# A minibinder against a bacterial response regulatory domain-containing protein

An asparagine stands out at this site, a polar side chain amid the leucines and valines of a long helix. It belongs to the target, a bacterial response regulatory domain-containing protein.

Target sequence: MGGNDIDYSRYTVLAVDDERDNLDVIRYAFKRSHPLIFAQSGGEAMSLLEKHQVAAIVSDQRMPAMTGLELLGQARKMRPDAVGVLLTAYGGVPLLAEAINSGVVYRYVQKPFEAADLGSAIRQAVEKHHLVVENRRLVERLARHNEYLKREERAAWNDAARAQESATYAPRKARAEGESTR

Starting 70-residue minibinder: MKISLKEYKEFNKLLNEAFELVEEAEESGDKDSEELLSEFLKYARRYMETGDEEDLEKLKKALKEFKKRR

The predicted pose of the binder on its target:
Amino acid sequence: MGGNDIDYSRYTVLAVDDERDNLDVIRYAFKRSHPLIFAQSGGEAMSLLEKHQVAAIVSDQRMPAMTGLELLGQARKMRPDAVGVLLTAYGGVPLLAEAINSGVVYRYVQKPFEAADLGSAIRQAVEKHHLVVENRRLVERLARHNEYLKREERAAWNDAARAQESATYAPRKARAEGESTR
Amino acid sequence: MKISLKEYKEFNKLLNEAFELVEEAEESGDKDSEELLSEFLKYARRYMETGDEEDLEKLKKALKEFKKRR
Repeated sequence: MGGNDIDYSRYTVLAVDDERDNLDVIRYAFKRSHPLIFAQSGGEAMSLLEKHQVAAIVSDQRMPAMTGLELLGQARKMRPDAVGVLLTAYGGVPLLAEAINSGVVYRYVQKPFEAADLGSAIRQAVEKHHLVVENRRLVERLARHNEYLKREERAAWNDAARAQESATYAPRKARAEGESTR
Repeated sequence: MKISLKEYKEFNKLLNEAFELVEEAEESGDKDSEELLSEFLKYARRYMETGDEEDLEKLKKALKEFKKRR
């Protein structure tokens, strides 16, 4: 068991495209590799993101009402750990460089593409999500253990201080009243 | 914040190594690990915020000190 082996079945991928035939191609190509959910619009995708944790979002750029880039920007606010993959046509996408530099778009795949190229982008997006979430979880677990250690150290220090105080105390009256619980 | 996939993998390795050291200290009853773990966590949290290579290097140094004390 290597620490870098990923159980991809744990990580849902949301595919977004306004044309059903395109979603069917993605379903056929990748349903054995990744759990998939689908949306035909940016609005539907946002509704699904409210209900589901997703590792990666694969969105076509050209969609009515909300472009893929706009969707990925909004999704990052709601699900900051979801990793965006943009499907683009040749000829560029305005503001794509900014979106990549800001982390809104992790990868883009230019059409026409081979299933292997999109598959690689999806796998890398899921891997990034896994590492982000897992690293945060590990830090939180270490922090929780460290808080336990701090409490144990404080308790031991207080016990030592009480023992020292008792050893130097010169009783005037009732020794048994205090300090009997050591 | 632009932490590369390679850097995320390296961070994961360091965190798992820290976990192994904590488990060893816990099994042996070693109570002296709190300060070392606190130092490690300081830089781990900073690195998650900043993504700066300098914070990653400080994290590696803290882990090395942790390993020295066993």

All structures and changes in binding here come from computation, not experiment.

That asparagine, target Asn135, lies along a hydrophobic stripe formed by Leu131, Val132, Leu138, Val139 and Leu142. The binder's first helix follows the stripe, while its second covers target Val139 through Lys150. Substitutions are always in the binder, and each candidate is built on and compared with the incumbent, the best design so far.

## 1. N12S+N16I

Predicted binding is reduced with N12S+N16I. In the first helix, Ser12 keeps the hydrogen bond that Asn12 makes to target Asn135 but loses the packing against Leu131, a possible cost of the shorter side chain. Ile16 trades a marginal contact with target Leu138 for packing on Met1. The starting design remains the incumbent.

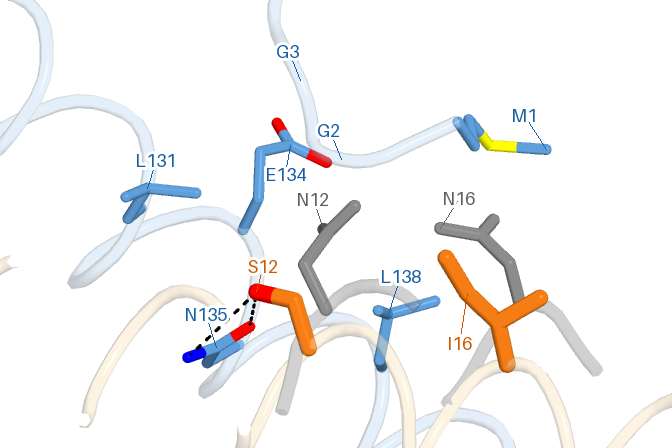
N12S+N16I near target Met1, Leu131, Asn135 and Leu138, with old side chains gray, new ones orange and target residues blue. Each close-up shows one of several predicted models, with close polar atoms joined by dashes; a bond that most other predictions lack is treated as absent in the text.

## 2. Y8R+L15M

Y8R+L15M is far inferior by the score and is dropped. In the incumbent, Tyr8 rests on target Lys128, Leu131 and Val132, and Leu15 on target Asn135, Leu138 and Val139. The candidate cannot be placed reliably, so its contacts are unknown. A charge and a more flexible side chain may both suit the stripe poorly.

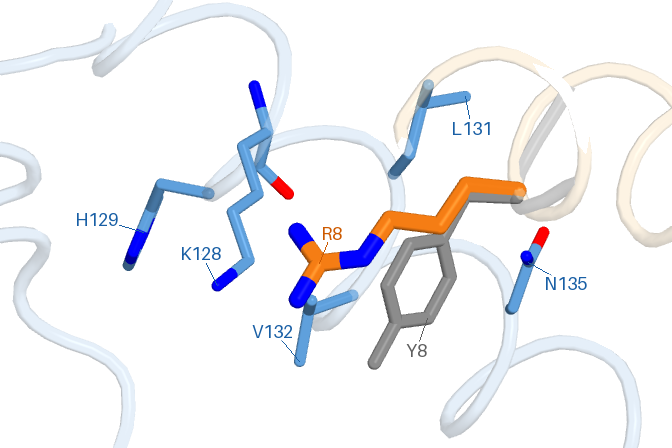
Y8R overlaid on the incumbent's pose, beside target Lys128, Leu131, Val132 and Asn135.

## 3. L5E+E26R

The predicted effect of L5E+E26R is strongly negative. Binder Leu5 lies against target Glu127 and Lys128, whereas Glu5 instead hydrogen-bonds to target Tyr106. At the helix's other end, Arg26 only grazes target His145, where Glu26 packs. Binder Asn12 also loses target Leu131. The new hydrogen bond apparently cannot repay the lost packing.

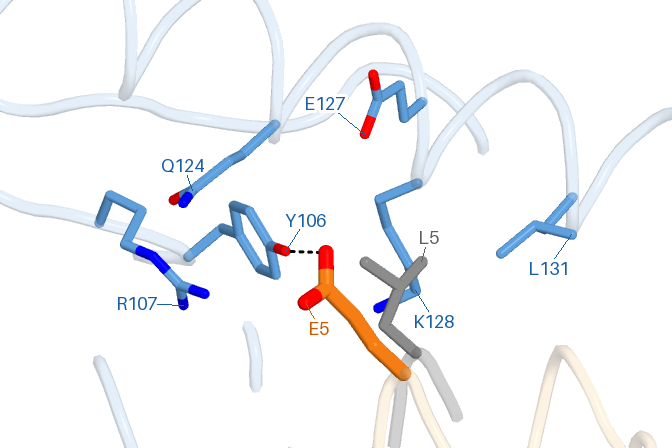
L5E among target Tyr106, Glu127 and Lys128.

## 4. F19A+L37A+L41I

F19A+L37A+L41I is computed to be unfavorable. Binder Phe19 covers target Leu138, Arg141 and Leu142, and second-helix Leu37 covers target Leu142 and Asn146. The alanines hardly reach this surface, while Ile41 keeps the partners of Leu41. Thinner packing around target Leu142 is a plausible cause, although binder Val22 gains a contact there.

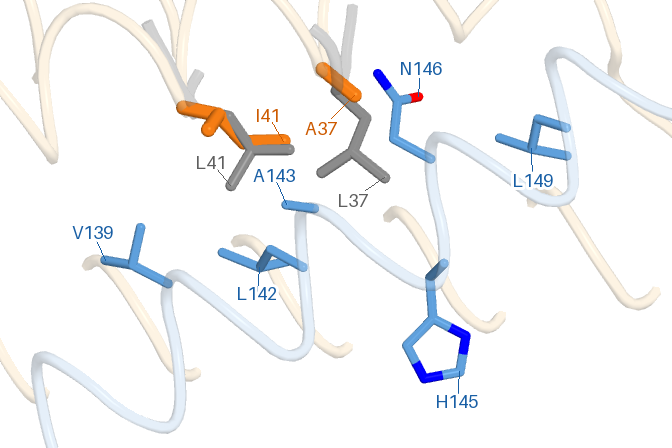
L41I and L37A facing target Leu142, Ala143 and Asn146.

## 5. K2L+E34G+L41Y

K2L+E34G+L41Y is inferior by the score. Leu2, in the binder's opening loop, finds target Ser102, and Tyr41 gains target Val139 but gives up Asn146. Gly34 loses the glutamate's packing on target Leu149 and Lys150, and glycine may also loosen the second helix. Binder Val22 and Glu26 both stop packing against target His145.

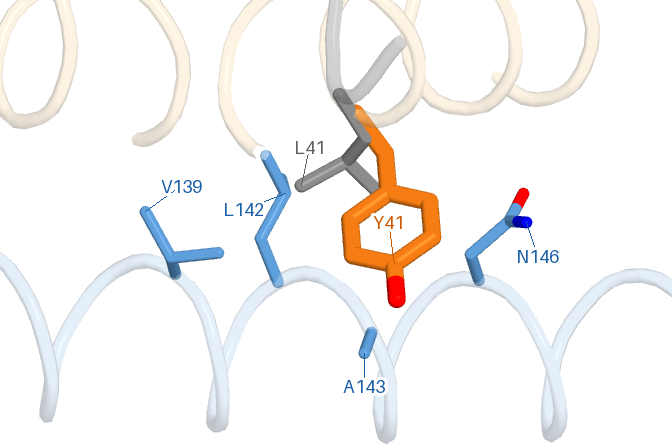
L41Y beside target Val139, Leu142, Ala143 and Asn146.

## 6. L15Q+L37F+R45E

With L15Q+L37F+R45E, predicted binding is greatly reduced. No dependable model of the complex emerges. In the incumbent, Leu15 and Leu37 sit on the hydrophobic stripe, while Arg45 only skirts target Val139 and Ala143. Burying a polar amide at position 15 could be costly, but the bulkier Phe37 or the reversed charge may contribute.

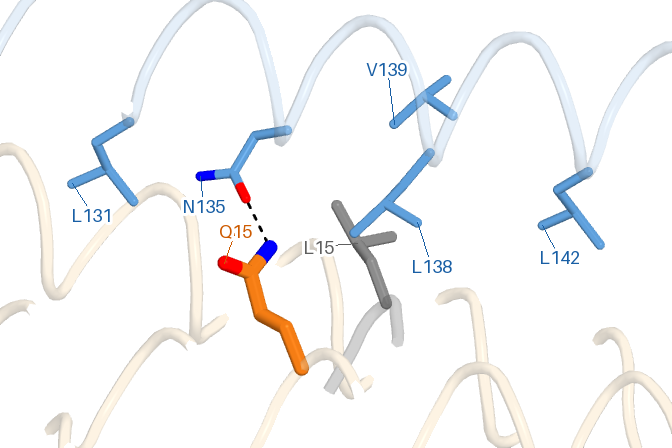
L15Q with target Asn135, Leu138 and Val139.

## 7. F11G+L15H+F40Q

F11G+L15H+F40Q is computed to be highly unfavorable. Binder Phe11 and Leu15 normally flank target Asn135, and Phe40 leans on target Leu142. The candidate's placement is too uncertain to assign contacts. Removing these hydrophobic side chains together probably damages the interface, and perhaps the binder's own fold.

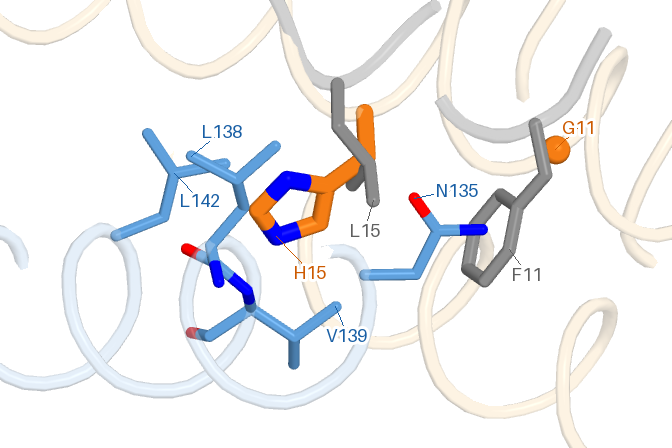
L15H and F11G overlaid on the incumbent's pose, near target Asn135, Leu138, Val139 and Leu142.

## 8. F19I+S38D+R45Y

Predicted binding is essentially unchanged by F19I+S38D+R45Y. Ile19 retains the phenylalanine's partners. Asp38 keeps the hydrogen bond to target Asn146 and adds a salt bridge to Lys150. Tyr45 settles on target Val139, and binder Glu23 pairs with target Arg141. The contacts do not explain the lack of gain, and the starting design stays.

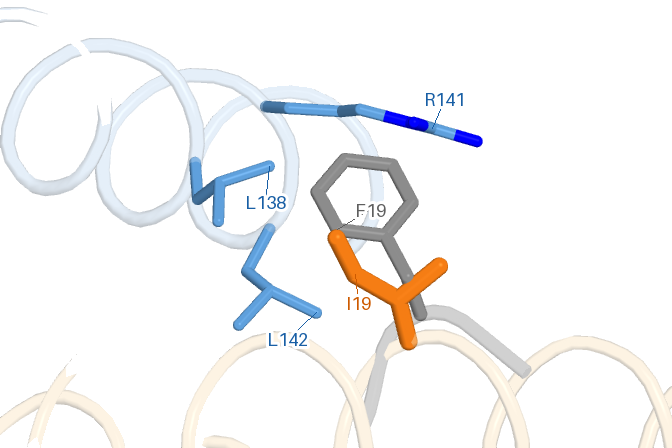
F19I against target Leu138, Arg141 and Leu142.

## 9. K9R+F19Q

K9R+F19Q is superior by the score and becomes the incumbent. Like the lysine, Arg9 forms a salt bridge with target Glu127 and lies across Leu131. Gln19 keeps target Arg141 but gives up packing on Leu138 and Leu142. The contacts offer no clear reason for the gain. Arginine's broad charged group may pair better with glutamate, or glutamine may suit the stripe's polar edge.

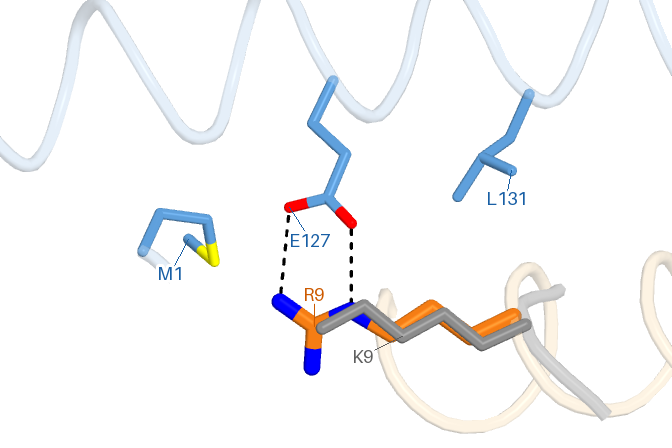
K9R near target Met1, Glu127 and Leu131.

## 10. Y8E+F40D+A44K

For Y8E+F40D+A44K, the predicted effect is sharply negative. Glu8 keeps the tyrosine's contacts and adds a hydrogen bond to target Asn135. Asp40 loses the phenylalanine's hold on target Leu142, while Lys44 reaches target Val139 and Leu142. All three bring charge near hydrophobic surface, where the cost of shedding water probably outweighs the added contacts.

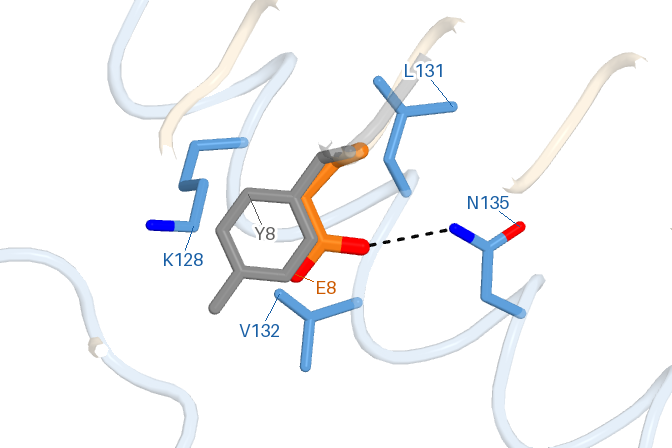
Y8E beside target Lys128, Leu131, Val132 and Asn135.

## 11. N12K+Q19E+L41W

By the score, N12K+Q19E+L41W is far inferior. The candidate has no trustworthy bound arrangement, so any explanation is tentative. Lys12 replaces the amide that hydrogen-bonds to target Asn135, and Glu19 adds charge beside target Arg141. Trp41 may be too large for the leucine's place against target Leu142, Ala143 and Asn146.

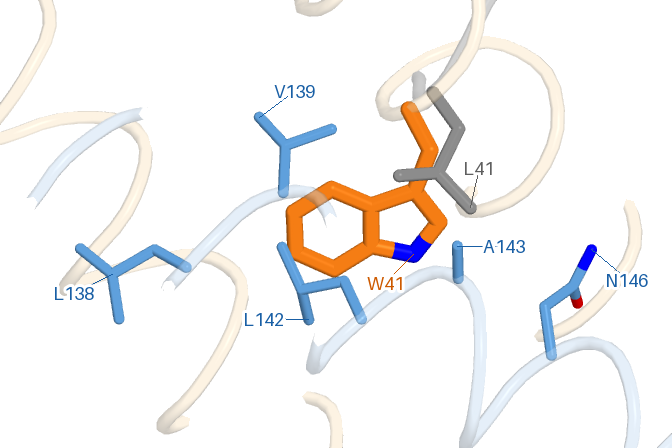
L41W overlaid on the incumbent's pose, facing target Leu142, Ala143 and Asn146.

## 12. K2N+K31S

K2N+K31S leaves predicted binding about the same. Both positions lie in binder loops. Asn2 exchanges packing on target Asn101 for a hydrogen bond to the backbone of target Ile100, and Ser31 loses a faint contact with target Glu152. These effects may be small or may cancel, and the pair is not adopted.

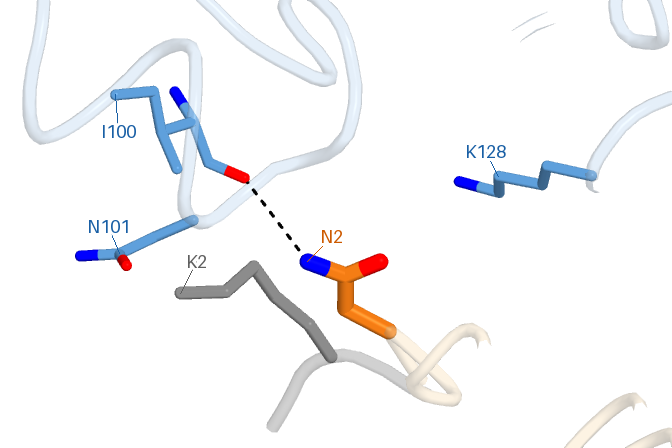
K2N near target Ile100, Asn101 and Lys128.

## 13. K2N+Y8L+S33I

Predicted binding is improved by K2N+Y8L+S33I, and all three join the incumbent. Asn2 again bonds to the backbone of target Ile100 and also meets Gly103. Leu8 releases target Lys128 but keeps Leu131, Val132 and the backbone hydrogen bond to Asn135. Ile33 packs against target Leu149, which serine scarcely reaches.

Binder Ile3 gains a backbone hydrogen bond to target Lys128, and binder Lys31 settles against target Glu152. Since K2N brings no net gain in candidate 12, the aliphatic side chains may matter more, but neither is tested alone.

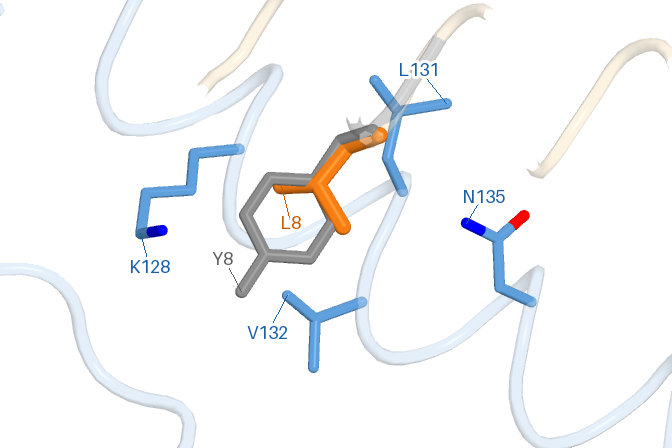
Y8L with target Lys128, Leu131, Val132 and Asn135.

## 14. L8H+N12W+L41W

L8H+N12W+L41W is computed to be very unfavorable. His8 regains target Lys128, but Trp12 loses the hydrogen bond to target Asn135, and Trp41 loses target Leu142. The contacts of binder Ile3 with target Lys128 and binder Lys31 with target Glu152 also disappear, suggesting that the bulky rings shift how the binder sits.

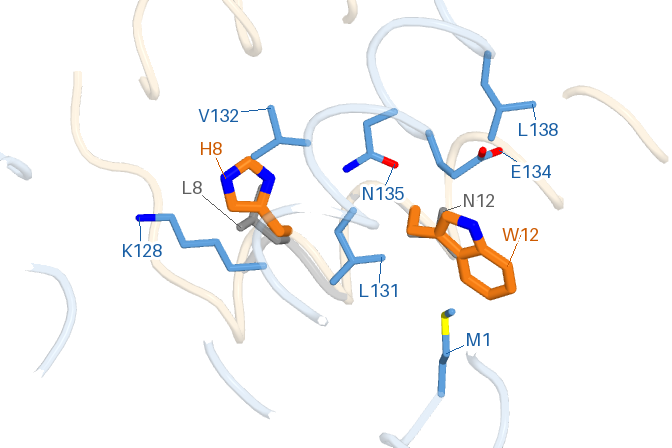
L8H and N12W around target Lys128, Leu131, Val132 and Asn135.

## 15. N2Q+I3D+N12V

The predicted effect of N2Q+I3D+N12V is negative, so the incumbent stands. Gln2 and Asp3 lose the loop's hydrogen bonds to target Ile100 and Lys128. Val12 holds target Asn135 only through a backbone hydrogen bond and leaves Leu131, while binder Leu8 loses target Val132 and Asn135. New contacts farther along, with target Leu142 and His145, apparently do not compensate.

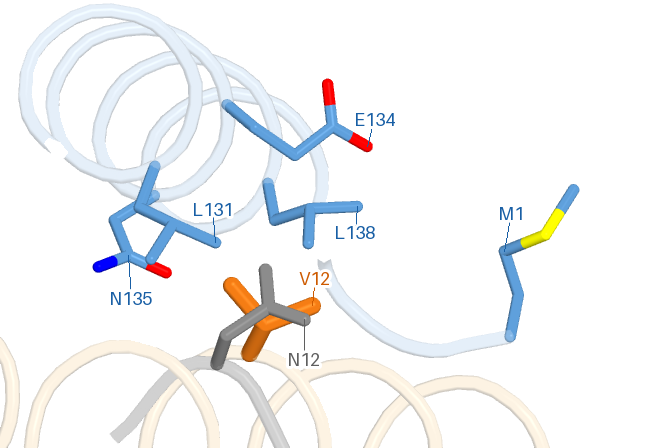
N12V beside target Leu131, Glu134, Asn135 and Leu138.

## What the predictions favor

The best design is candidate 13, which carries K2N+Y8L+K9R+F19Q+S33I and is far superior to the start by the score. Its interface is modelled with confidence.

Final sequence: MNISLKELREFNKLLNEAQELVEEAEESGDKDIEELLSEFLKYARRYMETGDEEDLEKLKKALKEFKKRR

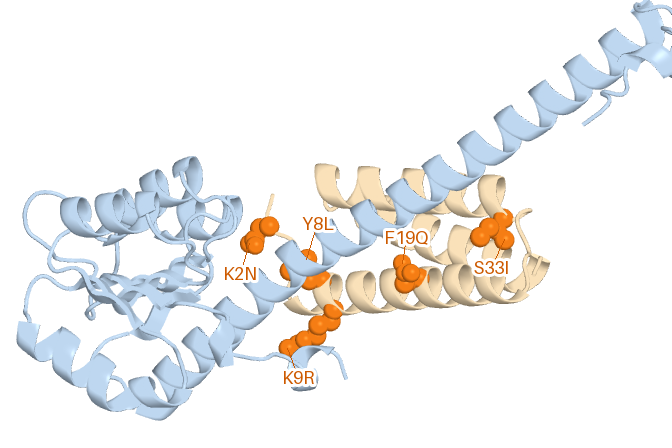
The whole final complex, with the target pale blue, the binder pale orange and side chains that differ from the start as orange spheres.

The predictions favor hydrophobic cover along the target helix: binder Leu8 on target Leu131 and Val132, Leu15 on target Leu138 and Val139, Leu37, Phe40 and Leu41 around target Leu142, and Ile33 on target Leu149. Target Asn135 is best served by binder Asn12, with Phe11 alongside. Every candidate that alters binder position 12, 15 or 41 is inferior, though always with other substitutions present.

At the margins, the favored design uses polar partners: Asn2 for the backbone of target Ile100, Arg9 for target Glu127, Gln19 for target Arg141, Lys31 for target Glu152 and Ser38 for target Asn146. Binder positions 8 and 19 need not be aromatic. The predictions argue against charged or polar replacements for side chains at the center of the stripe, tryptophan at 12 or 41, and trimming packing residues to alanine or glycine.